# Editing a nanobody against a bacterial YcfA family protein

The starting design was a nanobody of 123 residues, and its target was a bacterial YcfA family protein.

Target sequence: MSPRLPNITAKEAASAFAKAGFKLVGQRGSHARMKNAEGVQIVIPMHTGDIKRPLLKAAIKQAGLTETEFRKLL

Starting nanobody: QVQLQESGGGLVQAGDSLRLSCAASGRTSSIGWMGWFRQAPGKEREFVAASEELTQYADSVKGRFTISRNNAKNTVYLQMNSLKPEDTAVYYCVAALKDGDVELDNPSDYAYWGQGTQVTVSS

The two are predicted to dock like this:
């Protein structure tokens, strides 16, 4: 049985990445930037509604997390 | 095109609270991020907090200060709790353009600045 990412908003994703040690540092248009202490940067699209699942999965990968690890931060 | 007016500064004792307000007027539909910088005597302007859909705080105020925003009134607030003498500064309301590129702690990325309100915290 495969674990599943729930559908989440940009705010919920940003909160989970913050628990993983990412800090919001800036934004251009609808694209928020977060960085961790190692200088790894992720981008969160701040559009209304839930983040498209491929974009969420890409952000999780950019953060260096597995989807299982990310789910624990929700 | 946009004017920012701060209010709520004053003289308080360490441990007290203050609430700052900042009202935006003019072409407020162009505003994205709003927030606060502060400048203590002899120091550079430093980031305090900013708000859009997300919020961010400087580490030195996290847990003590809360930024909130009423978009219908184009007003941002800073609730400052557990004030310390090192919080003494002129506090500036700031706003960035909606379509701009903003590093939240970079004062150059904010197009609009208020005149500032003095906060003095005595020990």
């Amino acid at each position: 049985m495969s674990p599943r990412l729930p559908n989440i908003t940009a705010k919920e994703a940003a909160s989970a990445f913050a628990k993983a040690g990412f800090k919001l540092v800036g934004q251009r248009g609808s694209h928020a930037r977060m960085k961790n202490a190692e200088g790894v940067q992720i981008v969160i699209p701040m559009h209304t509604g839930d983040i498209k699942r491929p974009l969420l999965k890409a952000a999780i990968k950019q953060a260096g997390l597995t989807e299982t690890e990310f789910r624990k931060l929700l | 095109q946009v004017q920012l007016q701060e209010s709520g500064g004053g003289l308080v004792q360490a441990g007290d609270s203050l609430r700052l307000s900042c009202a935006a007027s003019g072409r407020t539909s162009s505003i994205g991020w709003m927030g606060w910088f502060r400048q203590a005597p002899g120091k550079e302007r430093e980031f305090v907090a900013a708000s859009e859909e997300l919020t961010q705080y400087a580490d030195s105020v996290k847990g003590r200060f809360t930024i909130s925003r009423n978009n219908a009134k184009n007003t941002v607030y800073l609730q400052m709790n557990s004030l310390k003498p090192e919080d003494t500064a002129v506090y500036y309301c700031v706003a960035a353009l909606k379509d701009g590129d903003v590093e939240l702690d970079n004062p150059s990325d904010y197009a609009y600045w208020g005149q500032g309100t003095q906060v003095t915290v005595s020990s």

Every structure and binding outcome here was computed from modelled complexes, and none was measured. Residues are numbered sequentially along each chain, without an antibody numbering scheme.

The nanobody sat along a target strand running from Lys23 to Arg28. In its CDR3 loop, Val102 and Leu104 made backbone-to-backbone hydrogen bonds with the target's Gln27 and Val25, while Asp101 and Glu103 formed salt bridges with target arginines. In CDR1, Trp33 lay against the target's Leu24 and Gln27. In CDR2, Leu54 nestled among the target's Lys11, Ala14, Leu24 and Met46, and Asp59 paired with its Lys23.

Each variant was made from, and compared with, the best design so far, called the parent sequence. Edits always refer to nanobody positions.

## 1. Leucine 104 to threonine

For leucine 104 to threonine, predicted binding was much lower. The CDR3 leucine had rested on the target's Leu24 and Val25, and without it no reliable bound arrangement emerged. Threonine is shorter and more polar, so it probably covered this hydrophobic patch poorly. The edit was dropped.

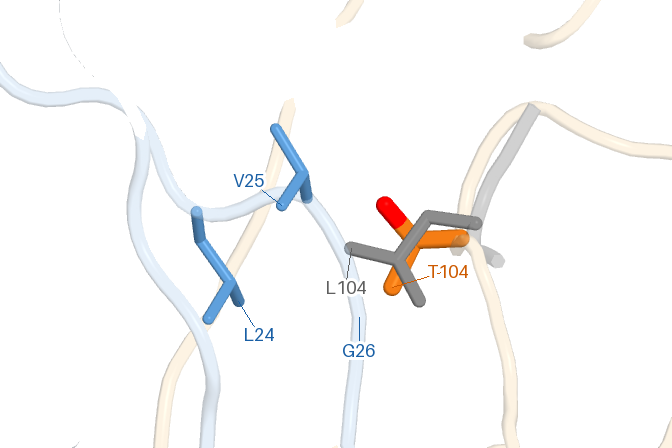
Leucine 104 to threonine beside target Leu24, Val25 and Gly26, with the old side chain gray, the new one orange and target residues blue. These views use one predicted model apiece and draw its polar contacts as dashes; the text goes by what most predictions agree on, which may be fewer bonds.

## 2. Glutamate 52 to tyrosine

Modelled binding under glutamate 52 to tyrosine was improved. The CDR2 glutamate had made no lasting contact. Tyrosine only grazed the target's Gln27, but the neighbouring Glu53 gained a hydrogen bond to that residue, so the benefit may have been partly indirect. This variant became the parent sequence.

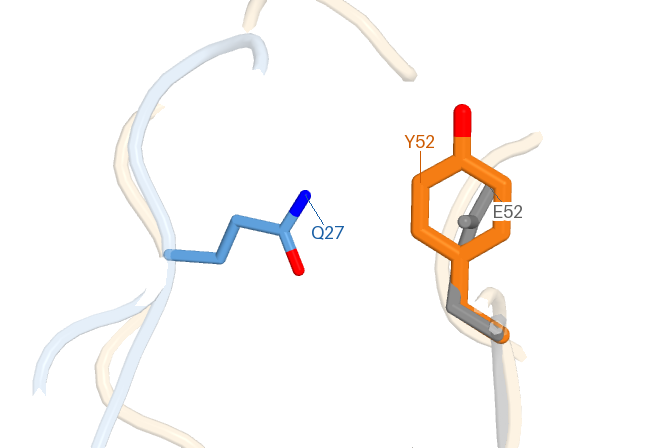
Glutamate 52 to tyrosine, with target Gln27.

## 3. Glutamine 56 to glutamate

With glutamine 56 to glutamate in CDR2, binding was expected to stay level with the parent sequence. Both side chains lay against the target's Lys23 and Leu24 and hydrogen-bonded to the Leu24 backbone. Glutamate added a salt bridge to Lys23, and the nanobody's Tyr57 backbone also bonded to that lysine. However, the nanobody's Lys62 now sat near Lys23, and their like charges may have offset the gains. The edit was not kept.

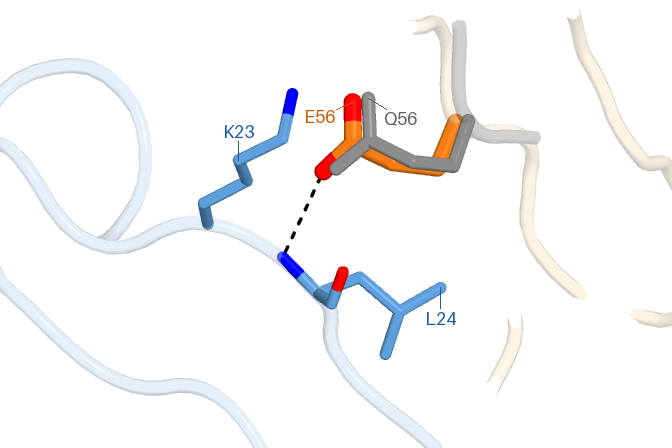
Glutamine 56 to glutamate, with target Lys23 and Leu24.

## 4. Leucine 104 to glutamine

The predicted outcome of leucine 104 to glutamine was a large loss, and the edit was discarded. As with threonine, the complex could not be modelled with confidence. Glutamine has ample reach, which suggests that the target's Leu24 and Val25 called for a nonpolar partner as well as a sizeable one.

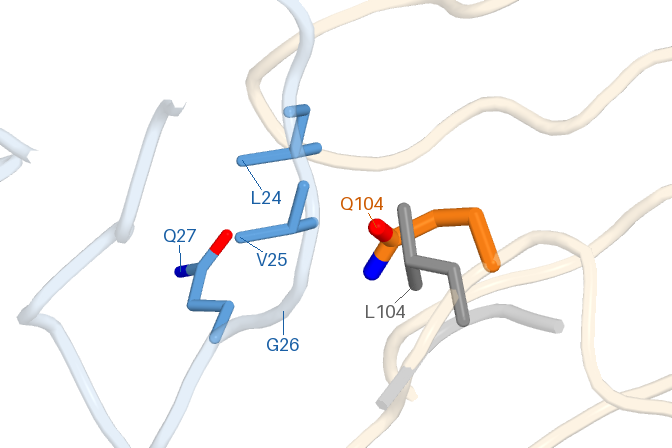
Leucine 104 to glutamine, with target Leu24, Val25, Gly26 and Gln27.

## 5. Aspartate 59 to tyrosine, glycine 100 to leucine, valine 102 to threonine

For aspartate 59 to tyrosine, glycine 100 to leucine and valine 102 to threonine together, computed binding was far lower. Tyr59 gave up the salt bridge to the target's Lys23, and Leu100, like glycine, only brushed the target. Thr102 kept the backbone pairing with the target's Gln27 but lost the bond to its Arg33. The damage could not be assigned to one edit, and none was kept.

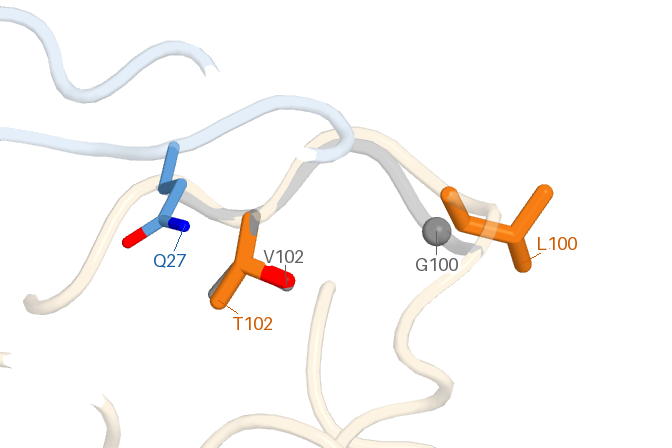
Valine 102 to threonine and glycine 100 to leucine, with target Gln27.

## 6. Glutamate 53 to glutamine

Predicted binding under glutamate 53 to glutamine was improved. This CDR2 position still hydrogen-bonded to the target's Gln27 and lay against Met46, and it now also bonded to the Met46 backbone. An amide can donate hydrogen bonds, which a charged carboxylate cannot, and that probably explains the gain. Gln53 joined Tyr52 in the parent sequence.

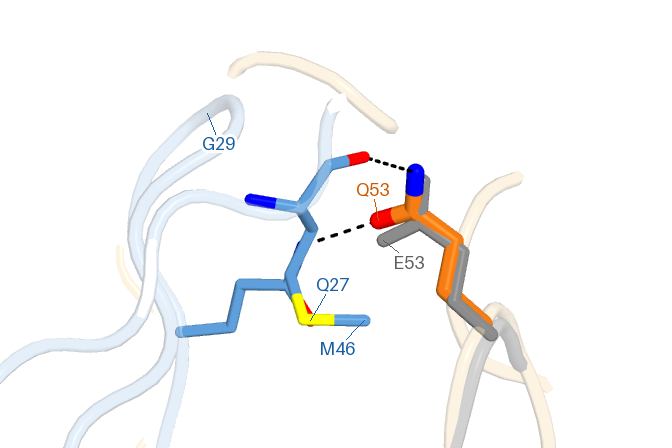
Glutamate 53 to glutamine, with target Gln27, Gly29 and Met46.

## 7. Leucine 54 to valine

With leucine 54 to valine, binding was expected to decrease. Valine still touched the target's Lys11 and Met46 but no longer reached Ala14 or Leu24. The nanobody's Gln53 and Gln56 also lost their bonds to the target backbone, although Tyr57 gained a bond to Lys23. Leucine's extra length apparently filled the site and steadied CDR2, and it was retained.

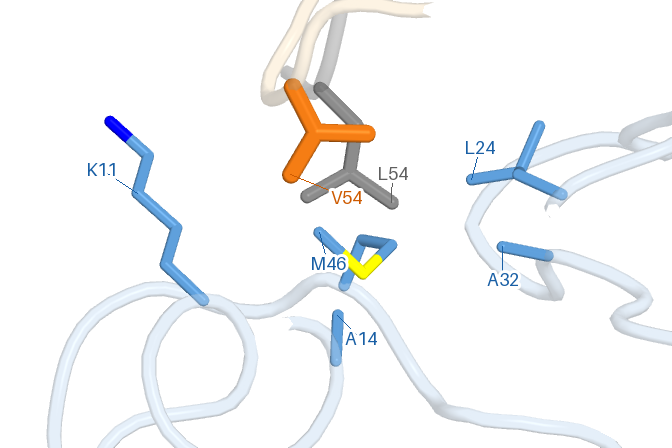
Leucine 54 to valine, with target Lys11, Ala14, Leu24, Ala32 and Met46.

## 8. Tryptophan 33 to valine, tyrosine 52 to valine, aspartate 101 to tyrosine

The modelled outcome of tryptophan 33 to valine, tyrosine 52 to valine and aspartate 101 to tyrosine was a large loss. Both valines touched the target's Gln27, but Val33 lacked tryptophan's hydrogen bond to it and no longer reached Leu24. Tyr101 spread across the target's Gly26 to Arg28 and Arg33, yet the salt bridges from nanobody positions 101 and 103 to Arg33 disappeared. New contacts evidently did not compensate, though no single edit could be blamed. All were dropped.

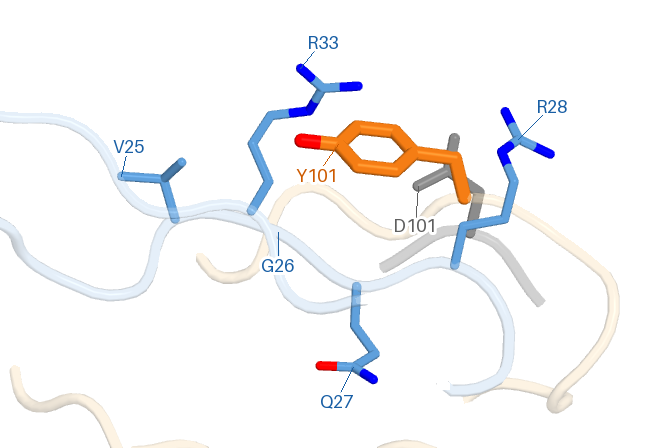
Aspartate 101 to tyrosine, with target Val25, Gly26, Gln27, Arg28 and Arg33.

## 9. Glutamine 56 to glutamate

For glutamine 56 to glutamate, now alongside Gln53, predicted binding was steady. Glutamate kept the bond to the target's Leu24 backbone, packed on that residue and added a salt bridge to Lys23, while the nanobody's Tyr57 again bonded to the lysine. Exposed salt bridges often gain little because their charges must shed water, which may apply here. The parent sequence stood.

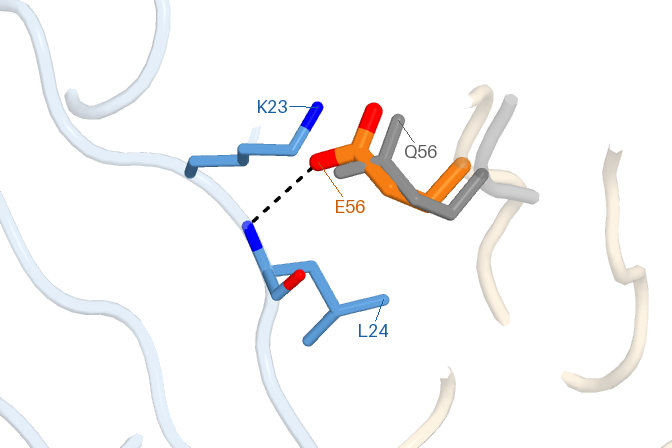
Glutamine 56 to glutamate, with target Lys23 and Leu24.

## 10. Glutamine 56 to isoleucine

Computed binding under glutamine 56 to isoleucine was impaired, so the edit was set aside. Isoleucine leaned on the target's Leu24 but left Lys23, and its hydrocarbon side chain could not bond to the Leu24 backbone. Glutamine and glutamate both made that bond and fared alike, suggesting that it mattered more than charge.

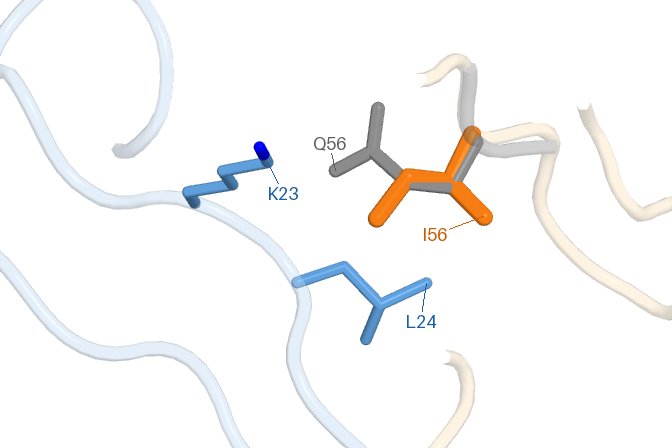
Glutamine 56 to isoleucine, with target Lys23 and Leu24.

## 11. Aspartate 105 to serine

With aspartate 105 to serine, binding was expected to stay level. Although this CDR3 position directly follows Leu104, neither side chain made lasting contact with the target, so the charge presumably contributed little. The edit was not carried forward.

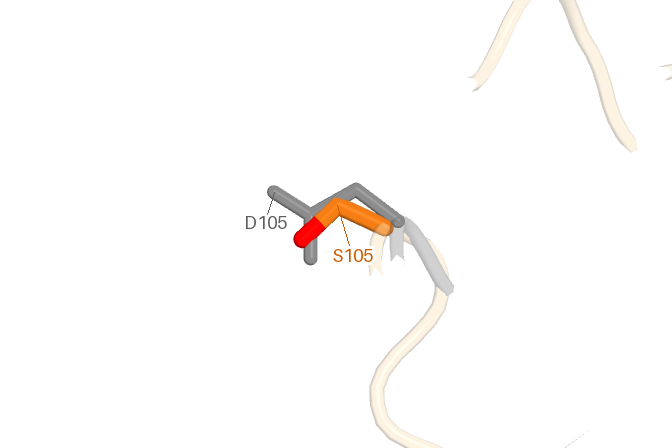
Aspartate 105 to serine, with no target residue close enough to be drawn.

## 12. Leucine 97 to glycine

The predicted outcome of leucine 97 to glycine was essentially no change. Neither residue engaged the target from this part of CDR3, which probably explains why a whole side chain could be removed so cheaply. The parent sequence kept its leucine.

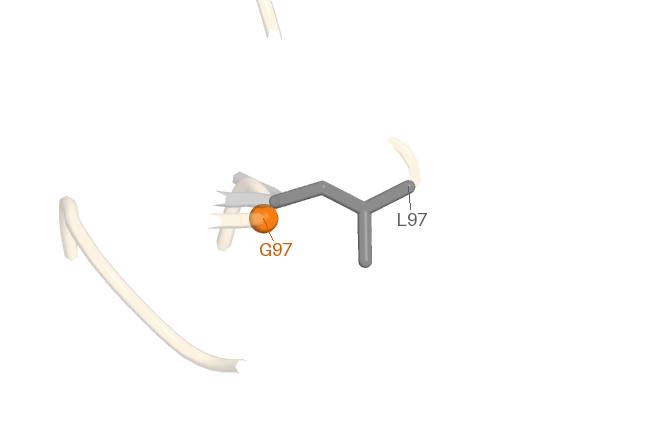
Leucine 97 to glycine, with no target residue near enough to be shown.

## 13. Leucine 54 to aspartate, glutamine 56 to glutamate, valine 102 to alanine

For leucine 54 to aspartate, glutamine 56 to glutamate and valine 102 to alanine, modelled binding was much lower. No dependable complex emerged, and the variant was discarded. Glu56 alone had been tolerated, so suspicion fell on the other edits. Aspartate put a charge where leucine had met the target's Ala14, Leu24 and Met46, while alanine trimmed a residue that had paired with the target strand. Their effects could not be separated.

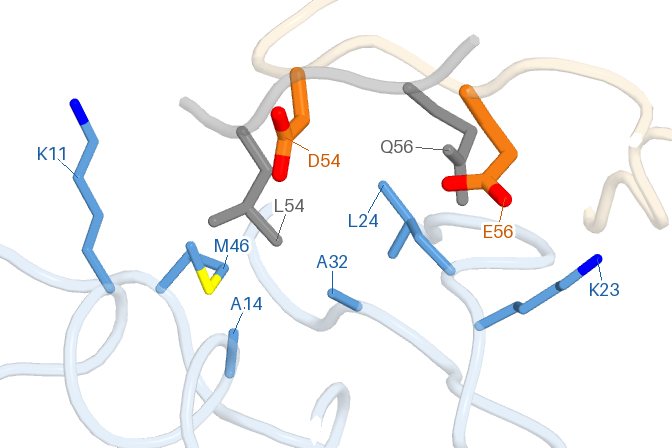
Leucine 54 to aspartate and glutamine 56 to glutamate, with target Lys11, Ala14, Lys23, Leu24, Ala32 and Met46.

## 14. Glutamine 53 to phenylalanine

Predicted binding under glutamine 53 to phenylalanine was impaired. The ring lay on the target's Met46 and His47 but could not replace glutamine's hydrogen bonds to Gln27 and the Met46 backbone. Surrounding contacts shifted too, with the nanobody's Trp33 and Tyr52 no longer packing on Gln27 and its CDR3 backbone forming new bonds there. An amide seemed to suit this spot better than a bulky ring, and Gln53 stayed.

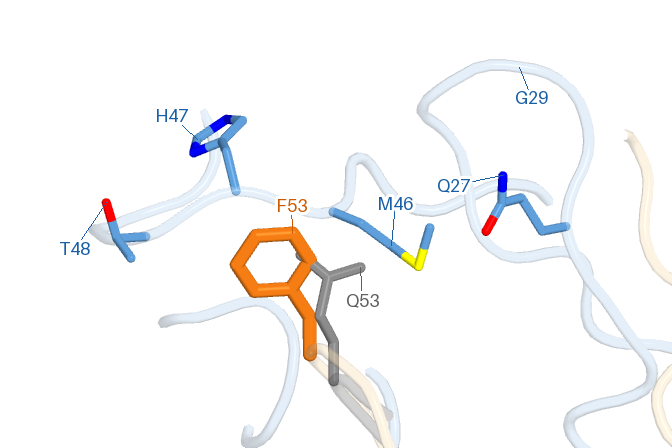
Glutamine 53 to phenylalanine, with target Gln27, Gly29, Met46, His47 and Thr48.

## 15. Glycine 100 to glutamine

With glycine 100 to glutamine, binding was expected to decrease, and the edit was dropped. Glycine had skimmed the target's Gln27, Arg28 and Gly29, and glutamine made similarly faint contact, without Arg28. These contacts hardly explain the result. Glycine may allow a CDR3 backbone shape that other residues adopt less easily.

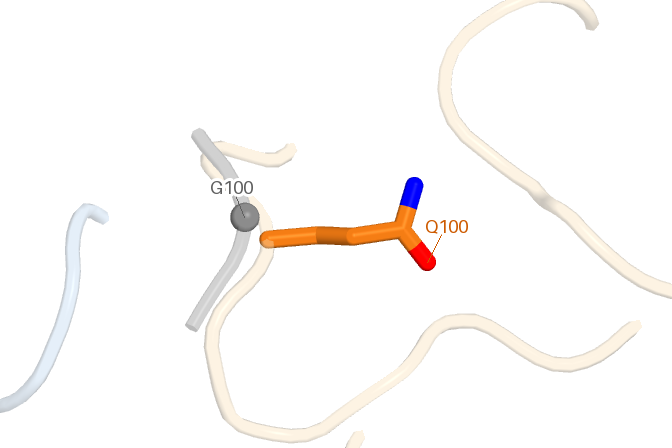
Glycine 100 to glutamine, with no target residue close enough to be drawn.

## 16. Leucine 104 to proline

The computed outcome of leucine 104 to proline was a large loss. Proline still touched the target's Leu24, but both the packing and the backbone pairing with Val25 vanished, consistent with its compact ring and missing backbone NH. The nanobody's Gln56, Asp59 and Val102 also lost polar contacts. Nonpolar character alone was apparently insufficient, and Leu104 remained.

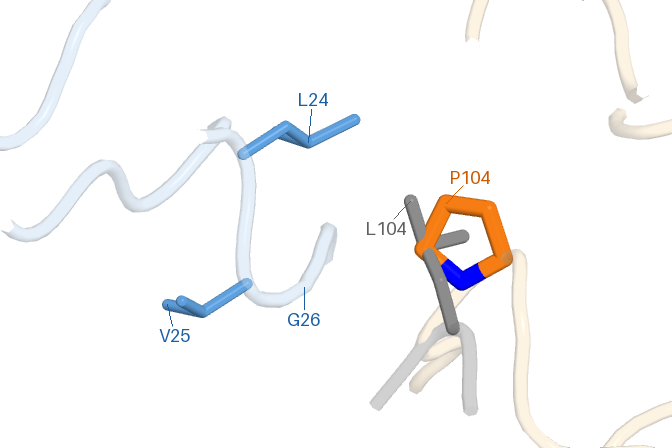
Leucine 104 to proline, with target Leu24, Val25 and Gly26.

## 17. Leucine 54 to methionine, glycine 100 to asparagine, aspartate 101 to glycine

For leucine 54 to methionine, glycine 100 to asparagine and aspartate 101 to glycine, predicted binding was far lower. Met54 kept the target's Leu24 and Met46 but lost Lys11 and Ala14. Asn100 only grazed the target's Gln27, and Gly101 surrendered both the packing on Arg28 and the salt bridge to Arg33. Any of these could have contributed, and none was kept.

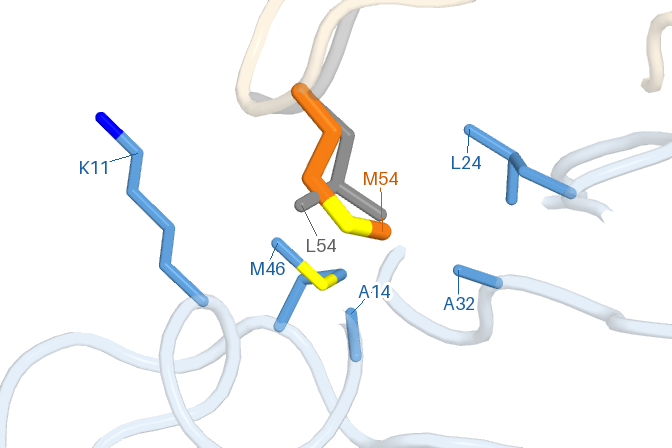
Leucine 54 to methionine, with target Lys11, Ala14, Leu24, Ala32 and Met46.

## 18. Tryptophan 33 to phenylalanine, glutamine 56 to glutamate, asparagine 106 to arginine

Modelled binding under tryptophan 33 to phenylalanine, glutamine 56 to glutamate and asparagine 106 to arginine was improved. Phe33 still packed on the target's Leu24 and Gln27, without tryptophan's hydrogen bond. Glu56 lay against the target's Lys23 and Leu24 and kept the bond to the Leu24 backbone, while the nanobody's Tyr57 backbone bonded to Lys23. Position 106 in CDR3 made no lasting contact before or after. Glu56 alone had made little difference, and the contacts did not reveal the source of the gain. All three edits were kept.

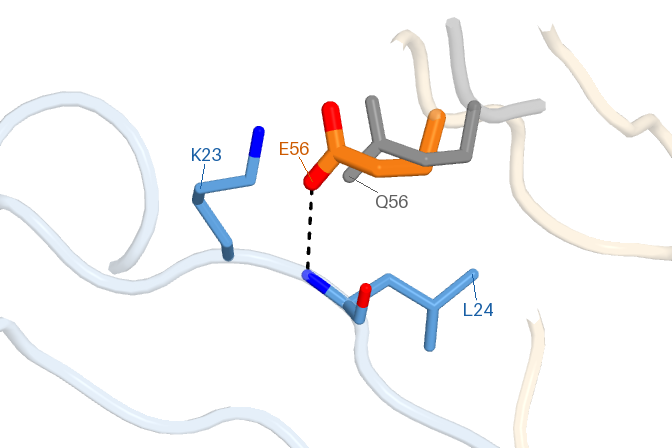
Glutamine 56 to glutamate, with target Lys23 and Leu24.

## The final design

That variant was the best overall, carrying Phe33, Tyr52, Gln53, Glu56 and Arg106. Its predicted binding was far better than that of the starting design, and its interface was modelled with confidence.

Final nanobody: QVQLQESGGGLVQAGDSLRLSCAASGRTSSIGFMGWFRQAPGKEREFVAASYQLTEYADSVKGRFTISRNNAKNTVYLQMNSLKPEDTAVYYCVAALKDGDVELDRPSDYAYWGQGTQVTVSS

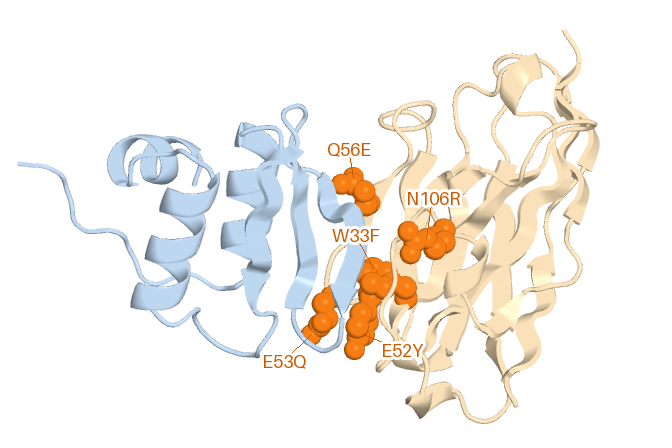
The whole final complex, with the target pale blue, the nanobody pale orange and side chains that differ from the start as orange spheres.

## What this target wants from a binder

The predictions favored a binder that pairs its backbone with the target's Val25 and Gln27 and covers the nearby hydrophobic surface. Leucine was preferred at nanobody position 104, against the target's Leu24 and Val25, and at position 54, among Lys11, Ala14, Leu24 and Met46. The best designs also kept an aromatic ring at position 33.

Around this core, the models favored tyrosine at position 52, glutamine at 53 to link the target's Gln27 and Met46, and glutamine or glutamate at 56 to bond with the Leu24 backbone. The nanobody's Asp59 and Asp101 complemented the target's Lys23 and Arg33, and Val102 carried part of the backbone pairing, although these were only ever replaced alongside other edits. Positions 97 and 105 appeared tolerant.

The predictions argued against polar residues or proline at position 104, a shorter side chain at 54, hydrophobic replacements for the hydrogen-bonding residues at 53 and 56, and adding a side chain to Gly100.